A nanobody against the Rothia tail terminator

An arginine projects from a helix of the Rothia tail terminator, with two lysines beside it, making a positively charged patch bordered by loops and a short strand. This protein is our target, and the binder is a 112-residue nanobody. Nothing here has been measured at the bench: the structures and the effects on binding are all computed.

The target sequence: MTPQVGSGMLHAPDVFAALRKEVKSLWGSPVYVAEPPNPRPDGVFAVFTPSGGAEGSPAHGQRAFIADVWGSTAQDAYNAAEELRGALRSIVNQEVLVSVGKPVLVYGVDPVGGVVWMPDPDDKIPRFRMNFTVTYRNTWIDQL

The starting nanobody: EVQLVESGGGLVQAGGSLRLSCVASGIISSDDDMAWYRQPPGNERDWVATIEGGKIKYADSVKGRFTVSRDNAKNTLYLQMNSLEPEDTATYYCWDIDYGIWGQGTLVTVSS

Modelled complex:
Amino acid sequence: MTPQVGSGMLHAPDVFAALRKEVKSLWGSPVYVAEPPNPRPDGVFAVFTPSGGAEGSPAHGQRAFIADVWGSTAQDAYNAAEELRGALRSIVNQEVLVSVGKPVLVYGVDPVGGVVWMPDPDDKIPRFRMNFTVTYRNTWIDQL
Amino acid sequence: EVQLVESGGGLVQAGGSLRLSCVASGIISSDDDMAWYRQPPGNERDWVATIEGGKIKYADSVKGRFTVSRDNAKNTLYLQMNSLEPEDTATYYCWDIDYGIWGQGTLVTVSS
Repeated sequence: MTPQVGSGMLHAPDVFAALRKEVKSLWGSPVYVAEPPNPRPDGVFAVFTPSGGAEGSPAHGQRAFIADVWGSTAQDAYNAAEELRGALRSIVNQEVLVSVGKPVLVYGVDPVGGVVWMPDPDDKIPRFRMNFTVTYRNTWIDQL
Repeated sequence: EVQLVESGGGLVQAGGSLRLSCVASGIISSDDDMAWYRQPPGNERDWVATIEGGKIKYADSVKGRFTVSRDNAKNTLYLQMNSLEPEDTATYYCWDIDYGIWGQGTLVTVSS
């Protein structure tokens, strides 16, 4: 038996990289982890910010994160946030790739609370904030 | 863990060339979305180039002069900079967009 080689333990940054890549495809607008680029993109974009969480169990990881969504108008930002919420909720028992040969098994992405109006303080740029937990298998998937 | 280290910066005369490297630990460079940015002294960080899904895009100010490439065997992203101008003077950063990680930067100084 020749299992997939690596650390054996999947870490939270791998999960967020995988989520970003999958959601960018599903949602269709730019997605970043930790911070946006400077200068920021025009129009709709999102930033995922890890916000904590515990290991959960020996077999499962669970991490909290914030998803902030910006838009040109409050309506654009709100509509985009609701679409992003739907895209994240659609990731159920799904292998999501960080990169070629690095699958992450995501059991689910669950919202915590609602979509909250939280304009960017610098420019009053419309922004909505959402909170989620992601539950995932905390070891790499054997693809052999 | 993903870590990025830029190198290859230095002092060069206008019209010259430099090749910057961004060595990544744990990255298989065929898939990660990556970018080069630069920060001129006293100014904001400017976008230089992005490689995403095998497509490479360049800022207009560097198009035709700069080339991005990857070496999977070395886990290295390169920025070949030709026909350098004093306006290219900046600290150059690589950015792994998938992980949200920036390198420490490498200084390029182009003298007239």

Numbering runs sequentially along each chain, without an antibody scheme. Each candidate is made from, and compared with, the best design so far, which I call the reference.

The first candidate carries G100L in CDR3, where the glycine just grazes target V33 and A34. The mutation is expected to weaken the complex greatly. No reliable bound arrangement emerges, and my guess is that a large side chain has no room here.

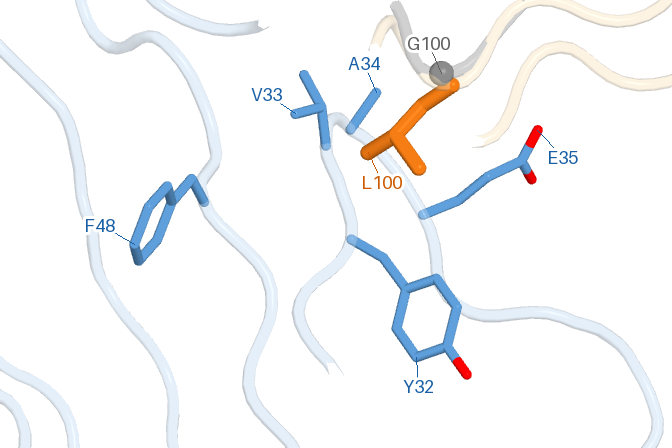
G100L near target Y32, V33, A34 and E35, with the old residue gray, the new one orange and the target's residues blue. Throughout, dashed lines are the polar contacts of just the one model drawn; a bond that most other predictions lack is treated as absent in the text.

Next come E52L in CDR2 and D98G in CDR3. Binder E52 lies against target K24 and forms a salt bridge with it, while binder D98 pairs with target R20 and K21. With both mutations in place, the nanobody is predicted to bind far worse, and its position becomes uncertain. Removing two acids from opposite a basic patch is the likely cost, though I cannot divide the blame.

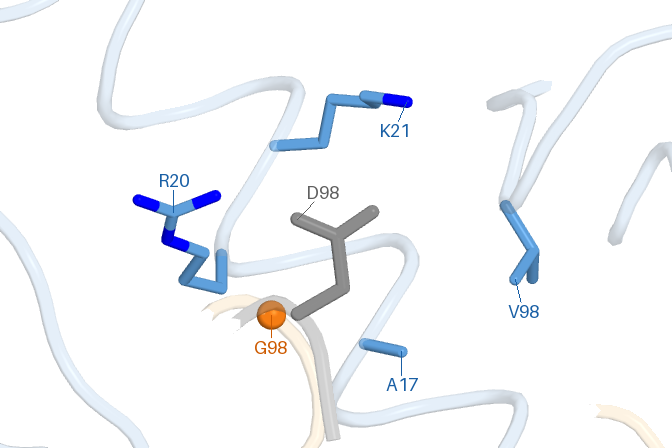
D98G beside target A17, R20, K21 and V98.

Another candidate combines D31N and D98P. Binder D31, in CDR1, has no stable partner, whereas D98 bridges target R20 and K21. The computed outcome for binding is a steep decline, with no trustworthy complex to inspect. I suspect the loss of D98 again, and proline may also distort the loop.

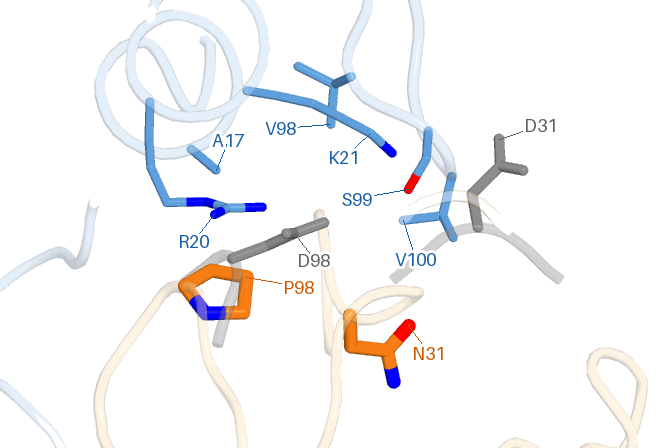
D98P and D31N with target R20, K21, V98 and S99.

I97V and Y99W alter CDR3 together. Binder I97 rests on target R20 and Y32, and binder Y99 lies against target P13, D14, A17 and V98, hydrogen bonding to D14. Introducing the pair sharply lowers predicted affinity and leaves the docking unresolved. Trimming one side chain while enlarging another may spoil the loop's fit.

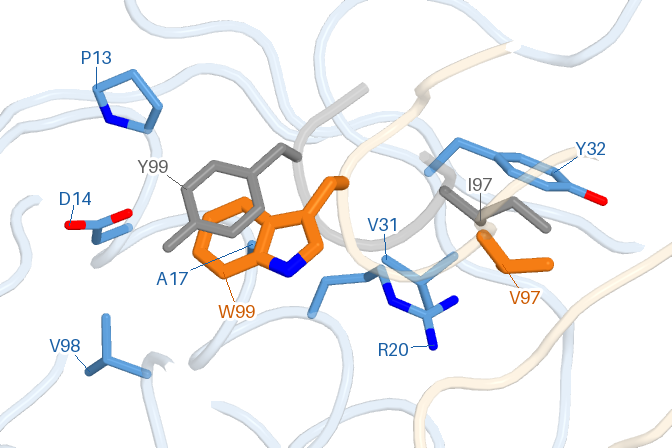
Y99W and I97V among target P13, D14, A17, R20 and Y32.

D33R and Y99F follow. Binder D33, in CDR1, forms salt bridges with target R20 and K24, and Y99 has its hydrogen bond to target D14. These mutations are expected to weaken the complex severely. There is no dependable structure, but arginine would bring positive charge to a positive patch, and phenylalanine lacks the hydroxyl that probably makes that bond.

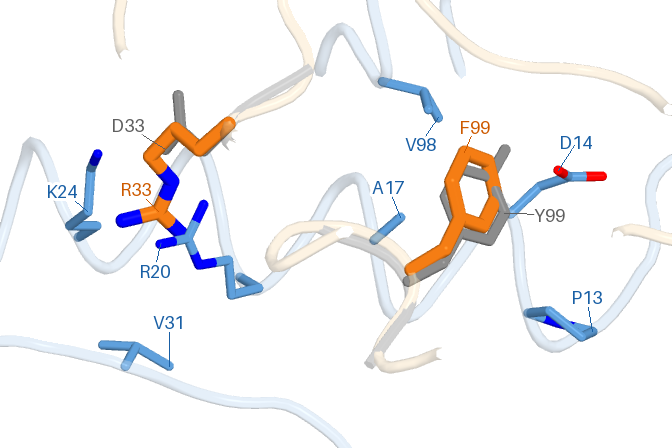
Y99F and D33R with target D14, A17, R20 and K24.

D31I replaces the CDR1 aspartate that makes no lasting contact. With it in place, the nanobody is predicted to bind better, and this becomes the reference. The isoleucine finds no steady partner either, but the nanobody shifts. Binder S29 gains hydrogen bonds to target D14 and K102, binder D33 trades target K24 for K21, and binder I97 leaves target R20. The benefit looks indirect, perhaps arising from the loop's preferred shape.

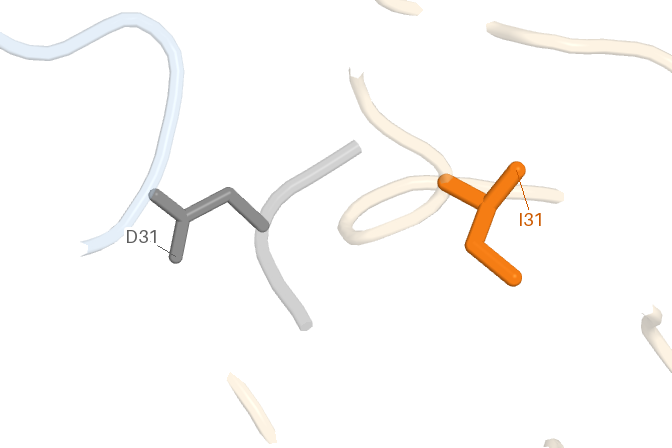
D31I, with no target residue close enough to be drawn.

K57E reverses the charge of a CDR2 residue that has no regular contact with the target. The modelled result is a decline in binding, so K57 stays. The glutamate engages nothing steadily, while binder S29 loses its hydrogen bond to target D14. The contacts do not explain how that effect travels.

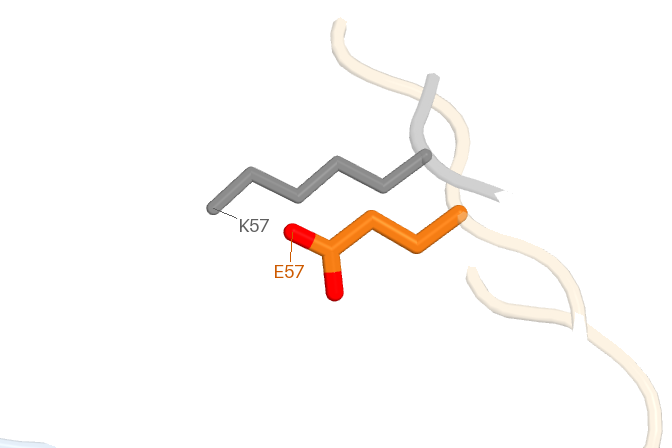
K57E, with no target residue near enough to show.

S30Y and Y99R change two loops at once. In the reference, binder S30 touches target V98, while binder Y99 rests on target P13 and A17 and hydrogen bonds to D14. Introducing them raises predicted affinity, and both are kept. The nanobody shifts again, placing Y30 against target V100 and G101 and giving R99 a salt bridge to target D14. Binder I27 and I28 meet target I141 and P13 respectively, and framework Y37 bonds to the backbone of target N38, although binder S29 loses its bonds to target D14 and K102. The new charge pair is an attractive explanation, but neither mutation is tested alone.

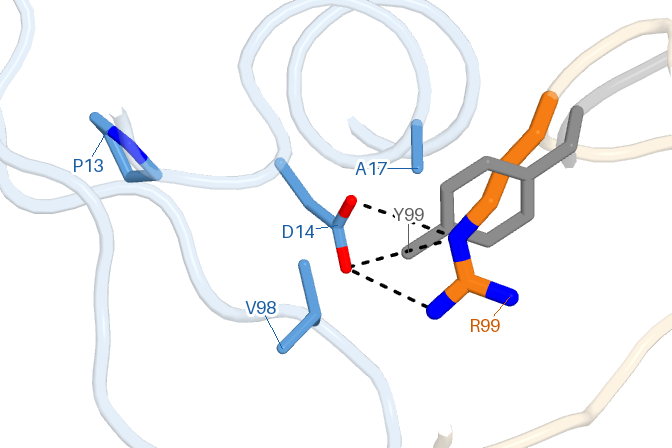
Y99R beside target P13, D14, A17 and V98.

I27V and Y30G shrink two CDR1 side chains. Binder I27 lies against target H11 and I141, and Y30 against target V100 and G101. The pair is expected to strengthen the complex and joins the reference. The new residues only brush the target, and binder D32 loses a hydrogen bond to target S99. However, the backbones of binder I28 and S29 now bond to target D14, and I28 also pairs with the backbone of target K102. Smaller side chains, or glycine's flexibility, may let the main chain settle into place.

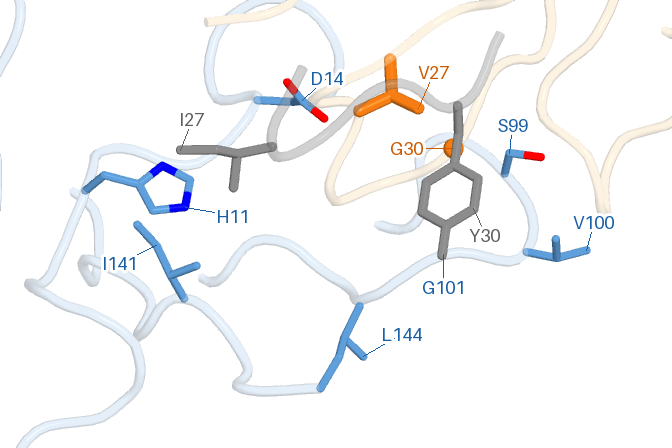
Y30G and I27V with target H11, D14, V100, G101 and I141.

Now consider I31H with E52D. The backbone of binder I31 by this stage bonds to target S99, and binder E52 bridges target R20 and K24. With these mutations, the nanobody is predicted to bind much worse. D52 keeps both salt bridges, but H31 has no stable contact, and the newly gained backbone bonds of binder I28 and S29 disappear. Added packing of binder W95 on target Y32 and binder I97 on target R20 apparently cannot compensate. Disturbance of CDR1 seems the likeliest cause, whichever mutation brings it about.

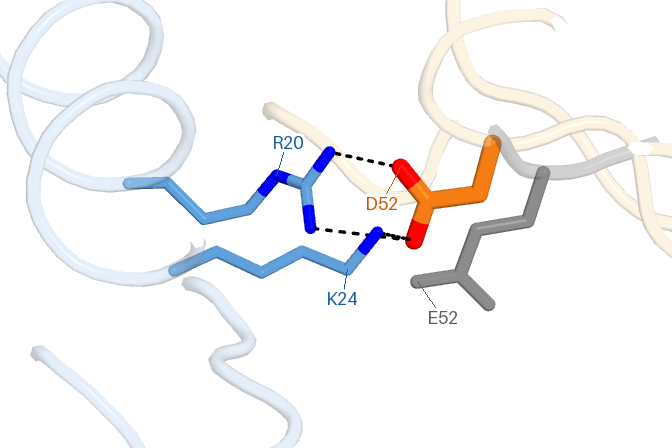
E52D with target R20 and K24.

V27H and E52F introduce two rings, replacing a valine that skims target D14 and the glutamate paired with target R20 and K24. The computed outcome is a large decline in binding, with no convincing placement of the nanobody. Phenylalanine cannot make those salt bridges, which echoes the candidate containing E52L, though the histidine may contribute.

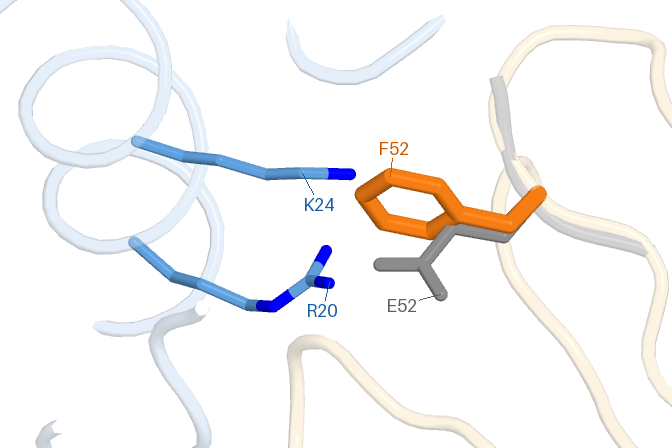
E52F with target R20 and K24.

S29I comes with I97K. Binder S29 nestles against target D14 and V98 and hydrogen bonds to D14, S99 and K102, while binder I97 sits on target Y32. Introducing these mutations greatly reduces predicted affinity. In the shifted complex, I29 contacts target L10, V98, K102 and L144, K97 hardly reaches the target, and binder I28 and I31 lose their backbone bonds. Hydrophobic contact seems a poor substitute for that polar network, and lysine may be unwelcome near target R20.

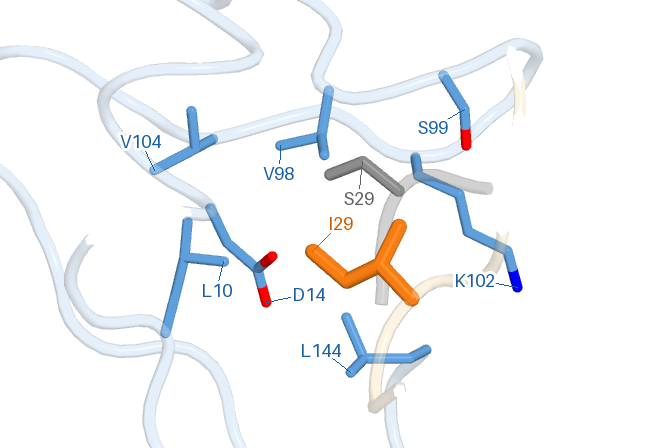
S29I among target L10, D14, V98, K102 and L144.

G30S and I31D restore two starting residues. Binder G30 lightly touches target V98, S99 and G101, and I31 has its backbone bond to target S99. The reversion is expected to weaken the complex substantially. S30 has no steady partner, and although D31 gains a salt bridge to target K21, the nanobody moves and its I28 and S29 lose their backbone bonds to target D14, as does I28 to target K102. An extra charge pair apparently does not pay for unseating the loop.

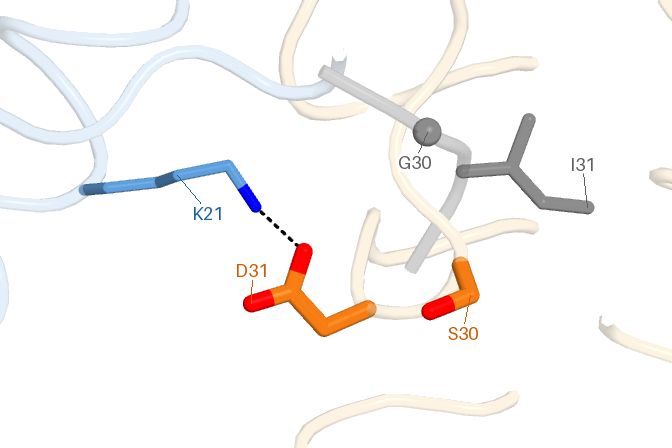
I31D and G30S with target K21.

D33N and R99I each remove a charge. Binder D33 bridges target R20, K21 and K24, while binder R99 pairs with target D14 and leans on A17. With both replaced, the nanobody is predicted to bind far worse, and no credible complex forms in the model. The lost salt bridges probably account for it, in unknown shares.

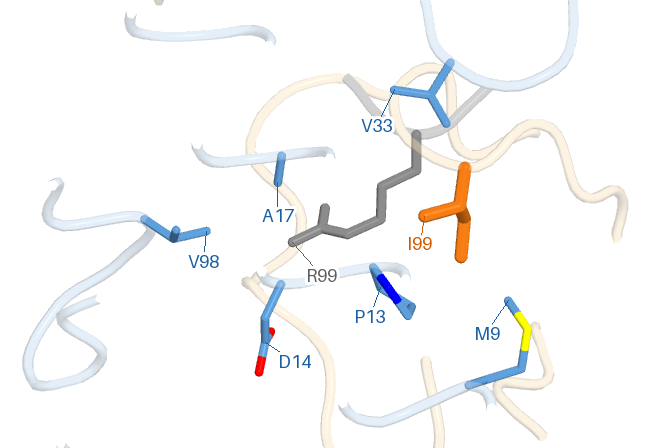
R99I near target P13, D14, A17 and V98.

V27S is paired with W95G. Binder V27 only skims target D14, whereas W95, in CDR3, rests against target P37. The modelled result is a steep fall in binding, without a settled orientation. Tryptophan offers proline a broad, flat surface, so removing it may leave a gap and could also loosen CDR3.

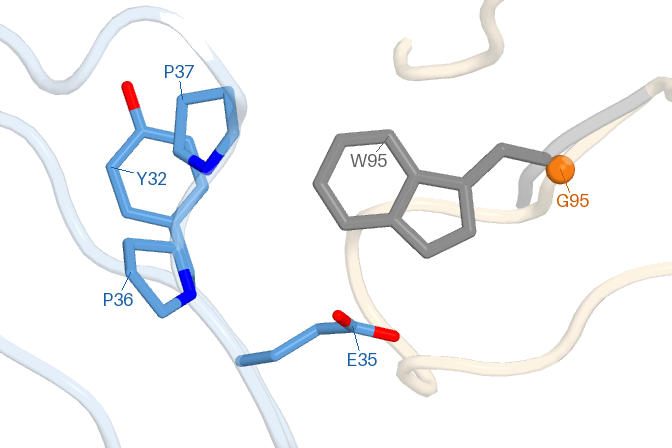
W95G beside target Y32, E35, P36 and P37.

G30Y and G100R replace two glycines, the first grazing the target loop around S99 and the second target V33 and A34. Introducing them sharply decreases predicted affinity, and the contacts cannot be read reliably. Tyrosine was accommodated at position 30 in an earlier reference, whereas G100L alone was costly, so I lean toward crowding at position 100, although both may matter.

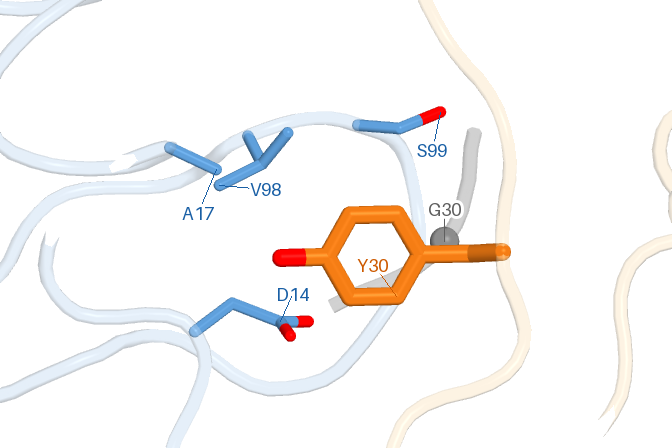
G30Y with target D14, A17, V98 and S99.

The best design overall carries I27V, S30G, D31I and Y99R. It is predicted to bind far better than the starting nanobody, and its interface is modelled with confidence.

Its sequence: EVQLVESGGGLVQAGGSLRLSCVASGVISGIDDMAWYRQPPGNERDWVATIEGGKIKYADSVKGRFTVSRDNAKNTLYLQMNSLEPEDTATYYCWDIDRGIWGQGTLVTVSS

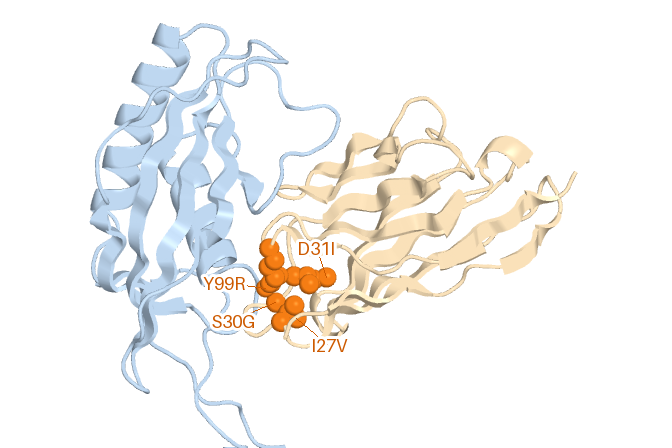
The whole final complex, with the target pale blue, the binder pale orange and the side chains that differ from the start as orange spheres.

The predictions favor a binder that matches the target's charges locally. Binder acids D32, D33, E52 and D98 face the helix bearing target R20, K21 and K24, while binder R99 pairs with target D14. They also favor a CDR1 whose backbone, at I28, S29 and I31, can hydrogen bond to target D14, S99 and K102. That arrangement goes with valine at 27, serine at 29, glycine at 30 and isoleucine at 31. Alongside it, the hydrophobic side chains of binder W95, I97 and W102 cover target P37, Y32 and E35 respectively.

The predictions argue against bulk at binder position 100 and, from paired mutations only, against stripping the charges at 33, 52, 98 and 99 or the ring at 95. They also discourage gaining a side-chain contact at the expense of the CDR1 backbone bonds.